# A helical minibinder on the surface of a DUF892 family protein

## The starting interface

The starting design is a minibinder of 92 residues that rests two of its helices against a largely helical face of its target, a DUF892 family protein. All structures and effects described here are predicted, and none draws on measured binding data.

Target sequence: MKTANEIFFYELAAMQDLEHQARSILGLLIGTRIQDSTLKRIIEDMAHASERHSDRIDACLRHLGTAPLQTRSAPIRGVQDDFQVFLRTPHNDAVRDLYALNAAQRITKLAIAGYEHLTDWATTIAAVTCTQCLLKNLIEKTETSQQLRKLNQTLSEQLLATTT

Starting binder sequence: DDDIDDVFRAAIRGSSPELAREIVDARQFAKRLLRKIRRRRRNNGDDETTDAKLNLVKRYFRQQVRSLVRRHRRSQRRGGDDDDDDDDDRRR

Computed backbone of the complex, before any changes:
Amino acid sequence: MKTANEIFFYELAAMQDLEHQARSILGLLIGTRIQDSTLKRIIEDMAHASERHSDRIDACLRHLGTAPLQTRSAPIRGVQDDFQVFLRTPHNDAVRDLYALNAAQRITKLAIAGYEHLTDWATTIAAVTCTQCLLKNLIEKTETSQQLRKLNQTLSEQLLATTT
Amino acid sequence: DDDIDDVFRAAIRGSSPELAREIVDARQFAKRLLRKIRRRRRNNGDDETTDAKLNLVKRYFRQQVRSLVRRHRRSQRRGGDDDDDDDDDRRR
């Protein structure tokens, strides 16, 4: 790749693949029968957000006049693999919920890093519409990360109280 | 909002109608996001990331305006060299 536009197109496609894989992993998490109702609601909202965020990436690609490339995000595959290894052994409900929360937070942090990088590129190449779409996604991911962080504090403290 | 307005006023001065429209659109978007973040803070209480989100919007607005101005200057100077020189803090 030789141009800033080519790098941006490649990374948009990688980010869209990340969102598609995130939806799949979030579906796996929901299927594990999450007990905490707040965690379940956040993960369901994350799956809907991933679809909305992918739609904004599609809008960026159409505005630039190119079709998305087939690219796979390798780091997010590790989140799925780690969670599937975890599921191979039985765990109590509180431990399972915390591990699902951790997986959701890992997905969110990978997305934040990706959107920060993409938004920087979009502003650098003066792609105004793309900057706006990507910034909306970044802000929404940041809000999700805060929700997960707050819930992690609550659930972790509850687990400690029952095991000590 | 004062920070957004200061950047806007500095950039709009002397701008072509085309560049001015792009800067106006960028400002309107930034102000809508700032109002949404502030409204959420009032309704739901402050959170740890509110100030970070506000600063993020302001930062990207400044970067976007800078990039728009630079792109405009390059297109006006297309008949000359592509490697334009900057001010003396970055001058030769």

Binder helix 3 supplies most of the contacts. At one end, its E48 and K53 form salt bridges with target R149 and E143. In the middle, its L56 and Y60 lie against a patch around target L135, and at the other end its Q64, S67, L68 and R71 meet the region from target T123 to T131. Binder helix 2 runs alongside and contributes F29, L33 and R40.

Each round makes one or two replacements in the binder and is compared with the current lead, the best design up to that point.

## The flanks of the site

Round 1 makes L33A, after which the complex shows essentially unchanged predicted binding. On helix 2, the leucine leans against target L135 and I139, whereas alanine keeps no steady contact. Binder K53 meanwhile picks up target T142. The leucine's packing appears dispensable, or at least easily offset, and the starting design remains the current lead.

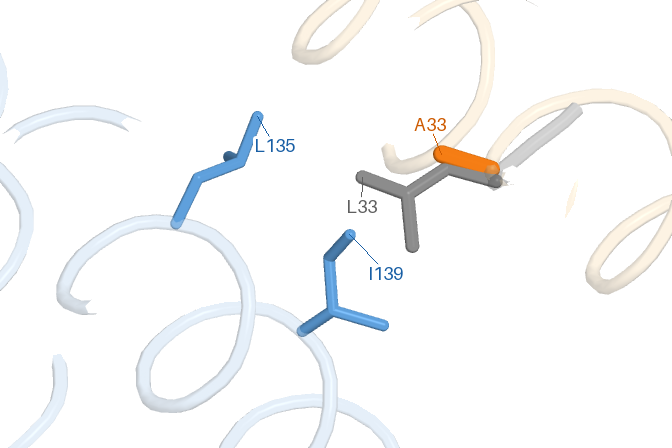
The L33A replacement beside target L135 and I139, with the old side chain in gray, the new one in orange and target residues in blue. In every panel, a dashed line is a polar contact in that particular model; the text counts only contacts that most of the models share.

With T49E, in round 2, the computed interface is likely on a par with that of the current lead. The threonine, early in helix 3, touches target T142 and Q146. Glutamate keeps Q146 and trades T142 for a salt bridge with target R149. Elsewhere, binder L33 leaves target I139 and binder Q64 loses its hydrogen bond to target T131. Gains and losses may simply cancel, and T49 stays.

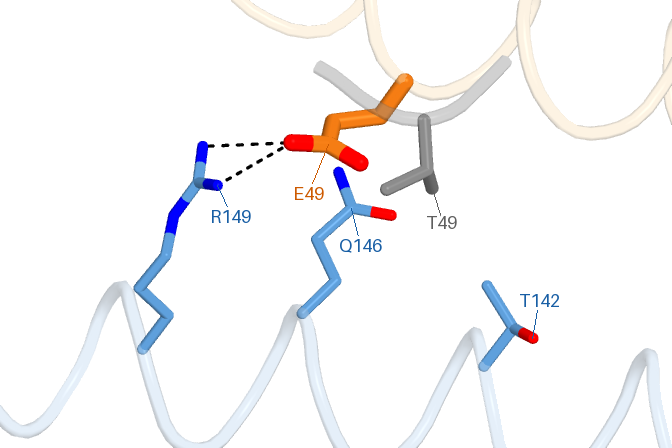
The T49E replacement with target T142, Q146 and R149.

## The central face of helix 3 and its neighbours

As a variant of the current lead, Q63E in round 3 is predicted to be a far weaker binder. The glutamine rests on target T123, but the variant has no reliable placement from which to read new contacts. Glutamate is almost the same shape, so chemistry is the likelier cause: it removes a hydrogen-bond donor and brings a negative charge near target D120.

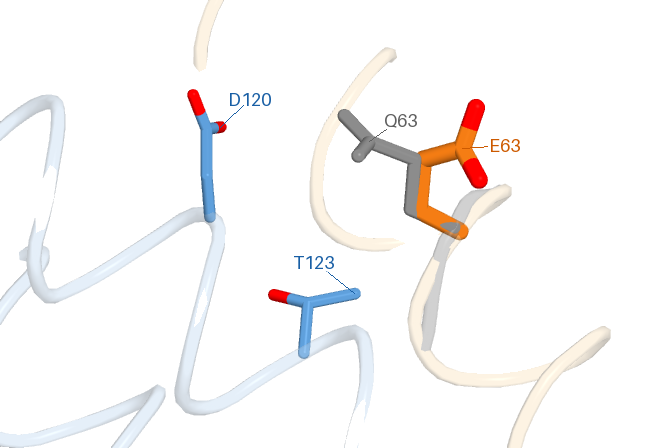
The Q63E replacement with target D120 and T123.

Round 4 introduces L56G, which makes the modelled binder hold the target much less tightly. The leucine nestles against target L135 and L138, and without it no dependable binding arrangement emerges. Glycine removes that hydrophobic contact and also tends to destabilize a helix, so either effect could be responsible.

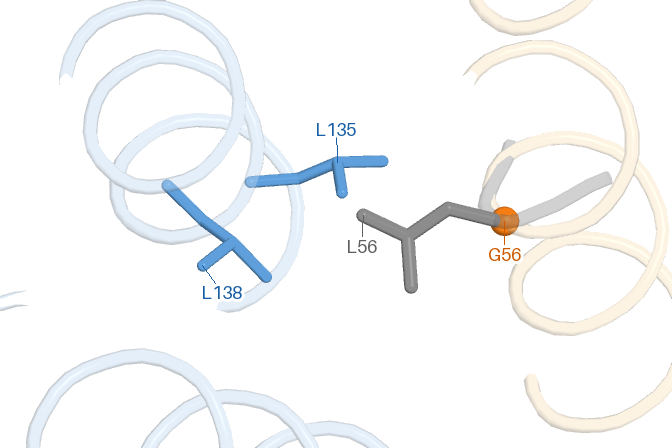
The L56G replacement, overlaid on the earlier design's pose, with target L135 and L138.

L56F, in round 5, seems to hurt predicted binding severely. Phenylalanine preserves the hydrophobic character that suits target L135 and L138, yet the position of the binder again becomes uncertain. Read together with glycine, this suggests a space that needs filling but has little room for a rigid aromatic ring. L56 is retained.

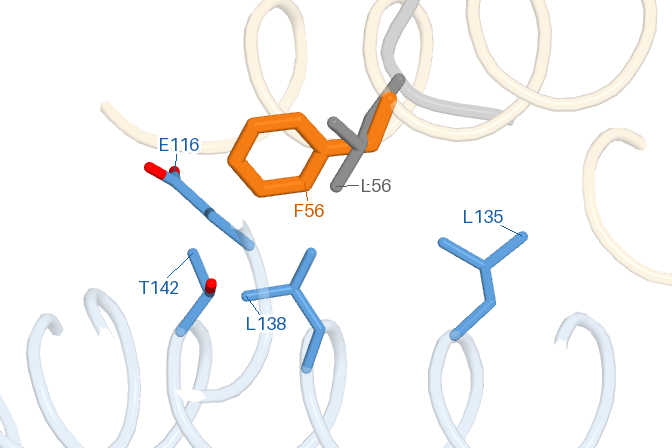
The L56F replacement among target E116, L135, L138 and T142.

Following A26W in round 6, the complex shows greatly impaired predicted binding. The alanine, on helix 2, has no steady target contact, and the tryptophan variant cannot be docked with confidence. Position 26 lies close to target V128, so the large indole ring plausibly crowds the two proteins apart. A residue that makes no contact can still have little room around it.

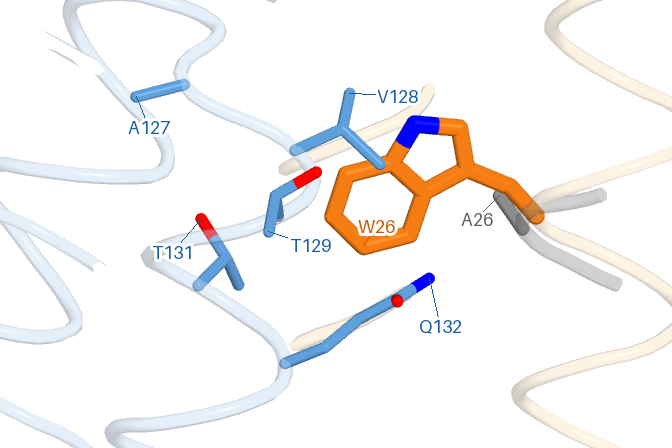
The A26W replacement, overlaid on the earlier design's pose, near target A127, V128, T129, T131 and Q132.

Round 7 combines F29S and L68G, and the computed interface is likely far poorer than that of the current lead. Binder F29 lies across target Q132 and K136, while binder L68 covers target V128. Both replacements strip away nonpolar surface, and no trustworthy pose remains. Because they arrive together, the loss cannot be assigned to either.

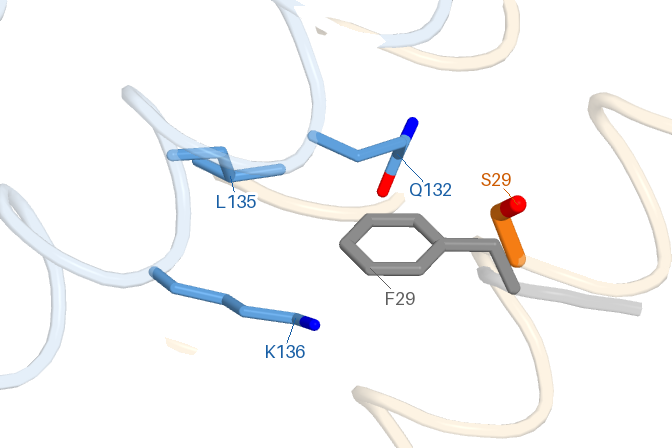
The F29S replacement with target Q132, L135 and K136.

The variant carrying T49Y and Y60L, in round 8, is expected to be a much weaker binder. Binder Y60 packs against target T119, D120, T123 and L135, and hydrogen-bonds to D120 and the backbone of E116. Leucine has no hydroxyl with which to make those bonds. That is a tempting explanation, but the new tyrosine at 49 also puts bulk beside target T142 and Q146, and the variant's placement is too uncertain to separate the two effects.

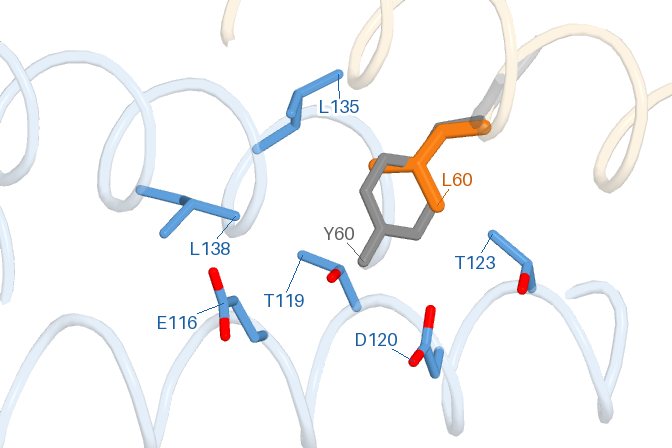
The Y60L replacement among target E116, T119, D120, T123, L135 and L138.

In round 9, S67L leaves the binder sticking far less tightly in the prediction. The serine hydrogen-bonds to the backbone of target T123 and sits against A126, while the leucine variant finds no convincing position. An approach so close to the target's main chain probably calls for a small polar group, and leucine is both larger and unable to supply the bond. The starting design is still the current lead.

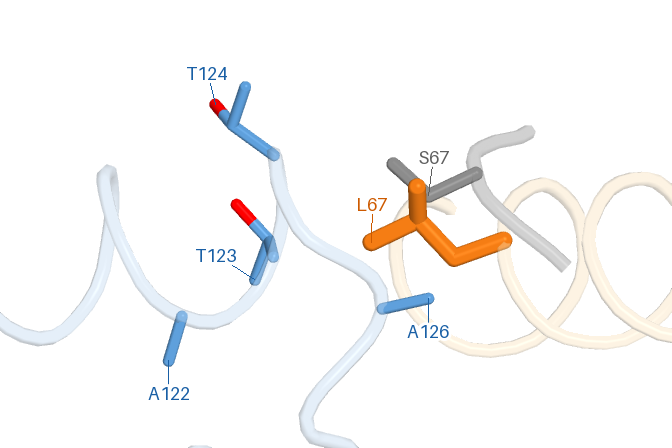
The S67L replacement with target A122, T123, T124 and A126.

## Charges near target R149

Round 10 pairs E48L with R71D, which seems to hurt predicted binding. Binder E48 touches target Q146 and forms a salt bridge with R149, and leucine keeps neither contact. Binder R71 lies on target A126 and hydrogen-bonds to its backbone, but the new aspartate instead pairs with R149, at the opposite end of the site. The binder has adopted a different pose, so this salt bridge belongs to another, less favorable arrangement. Neither replacement can be blamed alone.

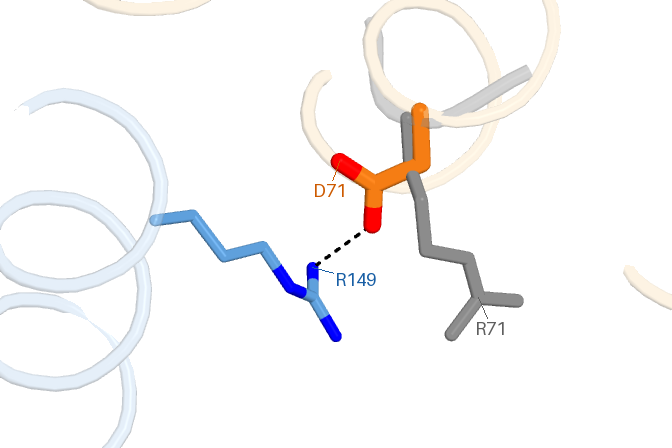
The R71D replacement with target R149, the old binder overlaid on the new pose.

After E48R alone, in round 11, the complex shows impaired predicted binding. The salt bridge to target R149 gives way to two positive charges close together. Binder R40 and K53 gain packing on target E143 and T142, respectively, while binder Q64 loses its hydrogen bond to target T131. Repulsion is a reasonable explanation, and both variants at position 48 are consistent with a preference for an acid. E48 is kept.

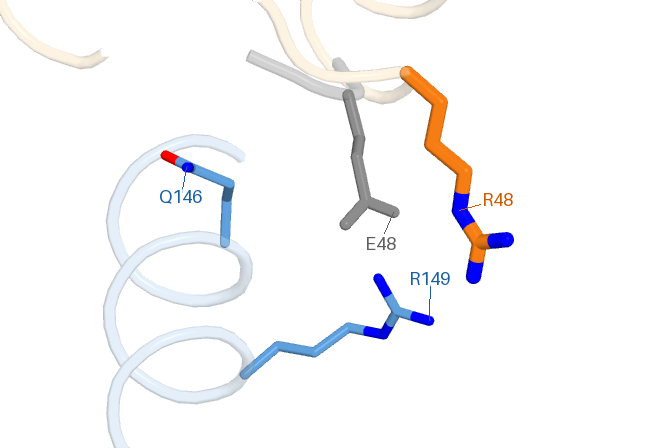
The E48R replacement with target Q146 and R149.

## Along helix 3 and toward the tail

With A52L and R91F in round 12, the computed interface is likely better than that of the current lead. Binder A52 has no steady target contact, but leucine reaches target T142, whose methyl group offers a small nonpolar surface. Position 91, in helix 4, has no steady contact as either arginine or phenylalanine. The contacts point toward L52, although no variant isolates it. Both replacements are carried forward in the new current lead.

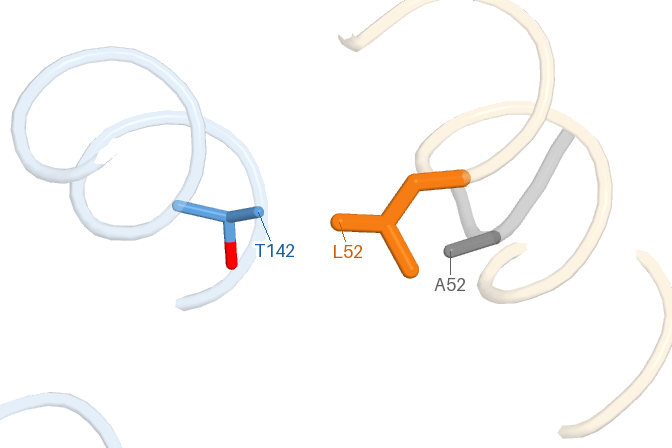
The A52L replacement beside target T142.

As a variant of that lead, Q64M in round 13 is predicted to be a stronger binder. The glutamine touches target V128 and T131 and hydrogen-bonds to the latter. Methionine gives up the bond but spreads over T123, A126, V128 and T131, suggesting that this cluster of methyl groups prefers a flexible nonpolar chain to an amide.

Other contacts shift too. Binder E48 renews its salt bridge with target R149, binder F91 reaches target N5 and F9, and binder Q63 slips off target T123. M64 joins the current lead.

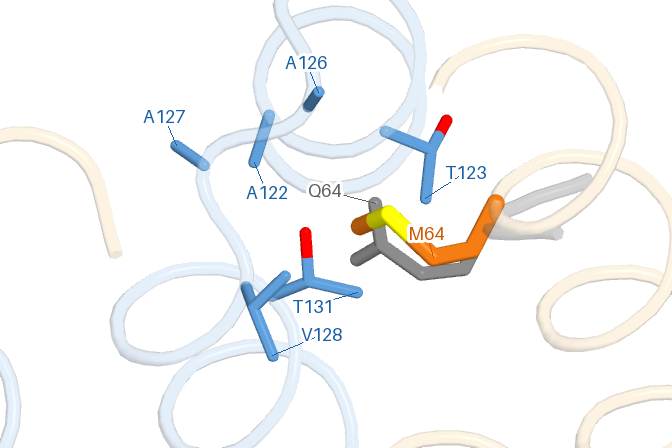
The Q64M replacement among target A122, T123, A126, A127, V128 and T131.

Round 14 makes R92T, and the modelled binder sticks about as tightly as before. This terminal residue hydrogen-bonds through its backbone to target H63, a contact that disappears with threonine. A bond from a loose chain end probably contributes little, and the current lead keeps R92.

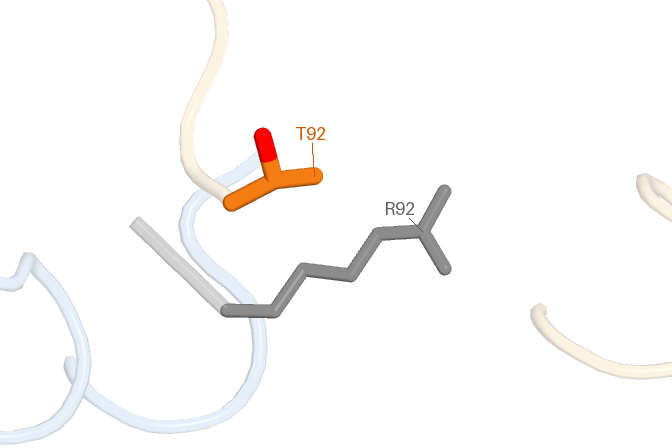
The R92T replacement, with the old binder overlaid on the new pose and no target residue close enough to draw.

## Helix 2, the loop and the face of helix 3

A26S, in round 15, seems to help predicted binding. Where alanine has no steady contact, serine just grazes target V128, which hardly explains the gain. The larger changes lie elsewhere: binder D46 forms a salt bridge with target K150, L52 reaches target Q146, and Q63 hydrogen-bonds to target D120. Binder K53 and F91 lose their packing on target E143 and F9, respectively.

A subtle reseating of the binder may be responsible, with serine small enough to fit where tryptophan apparently does not. S26 is carried into the current lead.

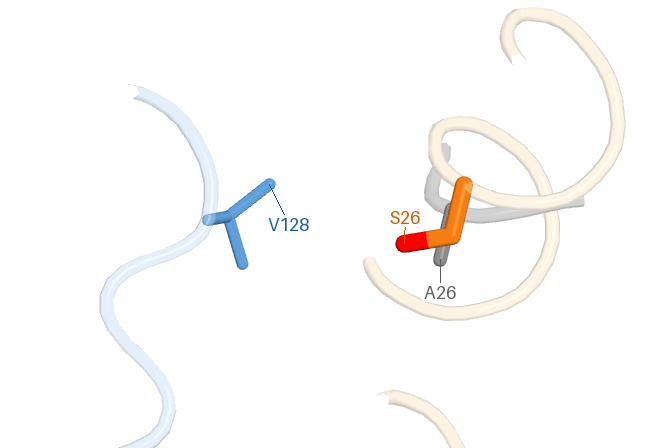
The A26S replacement near target V128.

Following D46L and Y60R in round 16, the complex shows impaired predicted binding. In the loop before helix 3, L46 retains only a backbone hydrogen bond to target K150 in place of the salt bridge. Arginine at 60 still lies on target T119, D120 and L135 and now forms a salt bridge with D120, but it misses L138, which the tyrosine reaches.

Binder T49, K53 and L56 gain some packing, while L52 leaves target T142 and Q146 and Q63 loses its bond to target D120. The new charge pair evidently does not offset the combined changes, though each replacement's share is unknown. Neither is kept.

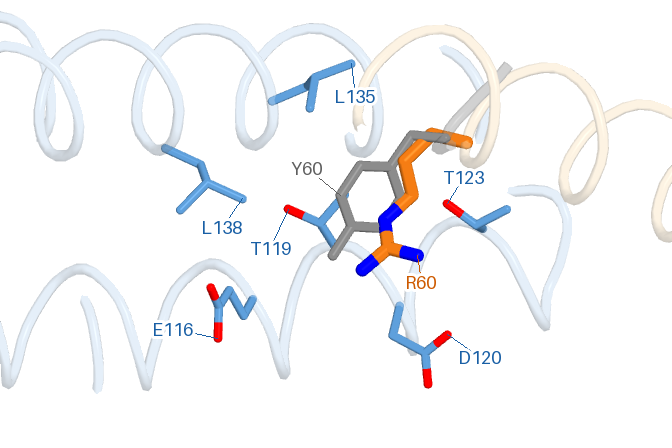
The Y60R replacement among target E116, T119, D120, T123, L135 and L138.

For Q76A, in round 17, the computed interface is likely equal to that of the current lead. Neither side chain makes steady target contact from this position late in helix 3, which fits the neutral result. Binder R40 gains packing on target E143 without evident benefit, and Q76 stays.

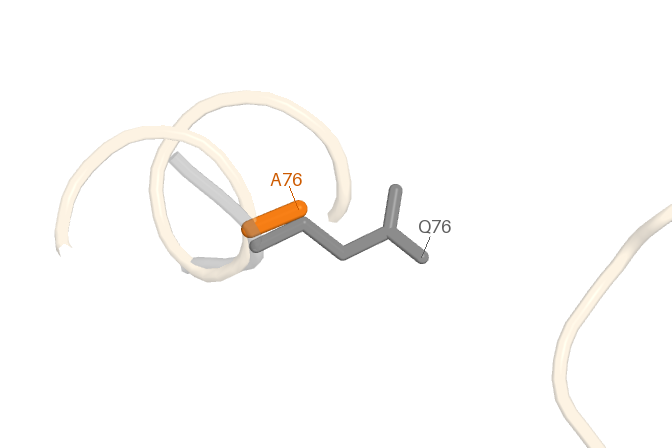
The Q76A replacement, with no target residue close enough to draw.

## The resulting design

The best design overall is the one from round 15, carrying A26S, A52L, Q64M and R91F. Its predicted binding is far better than that of the starting design, and its interface is modelled with confidence.

Final binder sequence: DDDIDDVFRAAIRGSSPELAREIVDSRQFAKRLLRKIRRRRRNNGDDETTDLKLNLVKRYFRQMVRSLVRRHRRSQRRGGDDDDDDDDDRFR

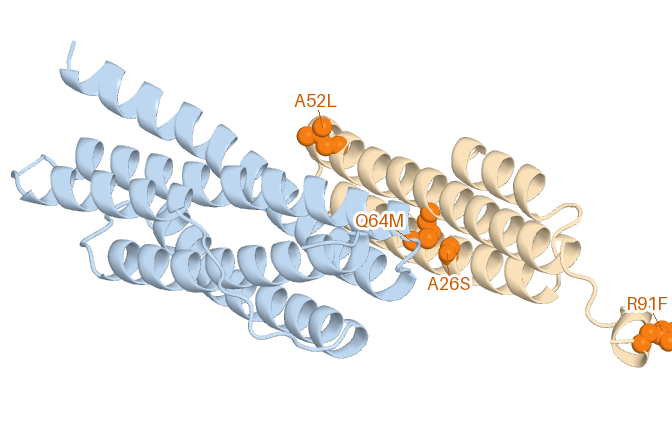
The whole final complex, with the target in pale blue, the binder in pale orange and side chains that differ from the start as orange spheres.

## What the target asks of a binder

The predictions favor a helix whose side chains closely match the middle of the site. Binder position 56 suits leucine, facing the hydrophobic patch of target L135, L138 and I139. Position 64 suits methionine across target T123, A126, V128 and T131. Beside these, a neutral amide at 63 and a small hydroxyl at 67 provide hydrogen bonds around target D120 and T123. Y60, F29 and L52 also look worth keeping for their packing, although each is varied only alongside another replacement.

Toward the rim, the predictions favor complementary charge: binder acids at 46 and 48 opposite target K150 and R149, and binder bases at 40 and 53 opposite target E143 and at 59 opposite target D120. Of these, only E48 is tested by a single replacement. Position 26 favors a small residue, serine being the best tried, while 33, 49, 76 and 92 each tolerate the one replacement tested alone.

The models argue against bulk at 26 and 67, glycine or phenylalanine at 56, an acid at 63 and a base at 48. Adding a salt bridge does not by itself improve predicted binding in these rounds, so a close fit along helix 3 appears to be the first thing to preserve.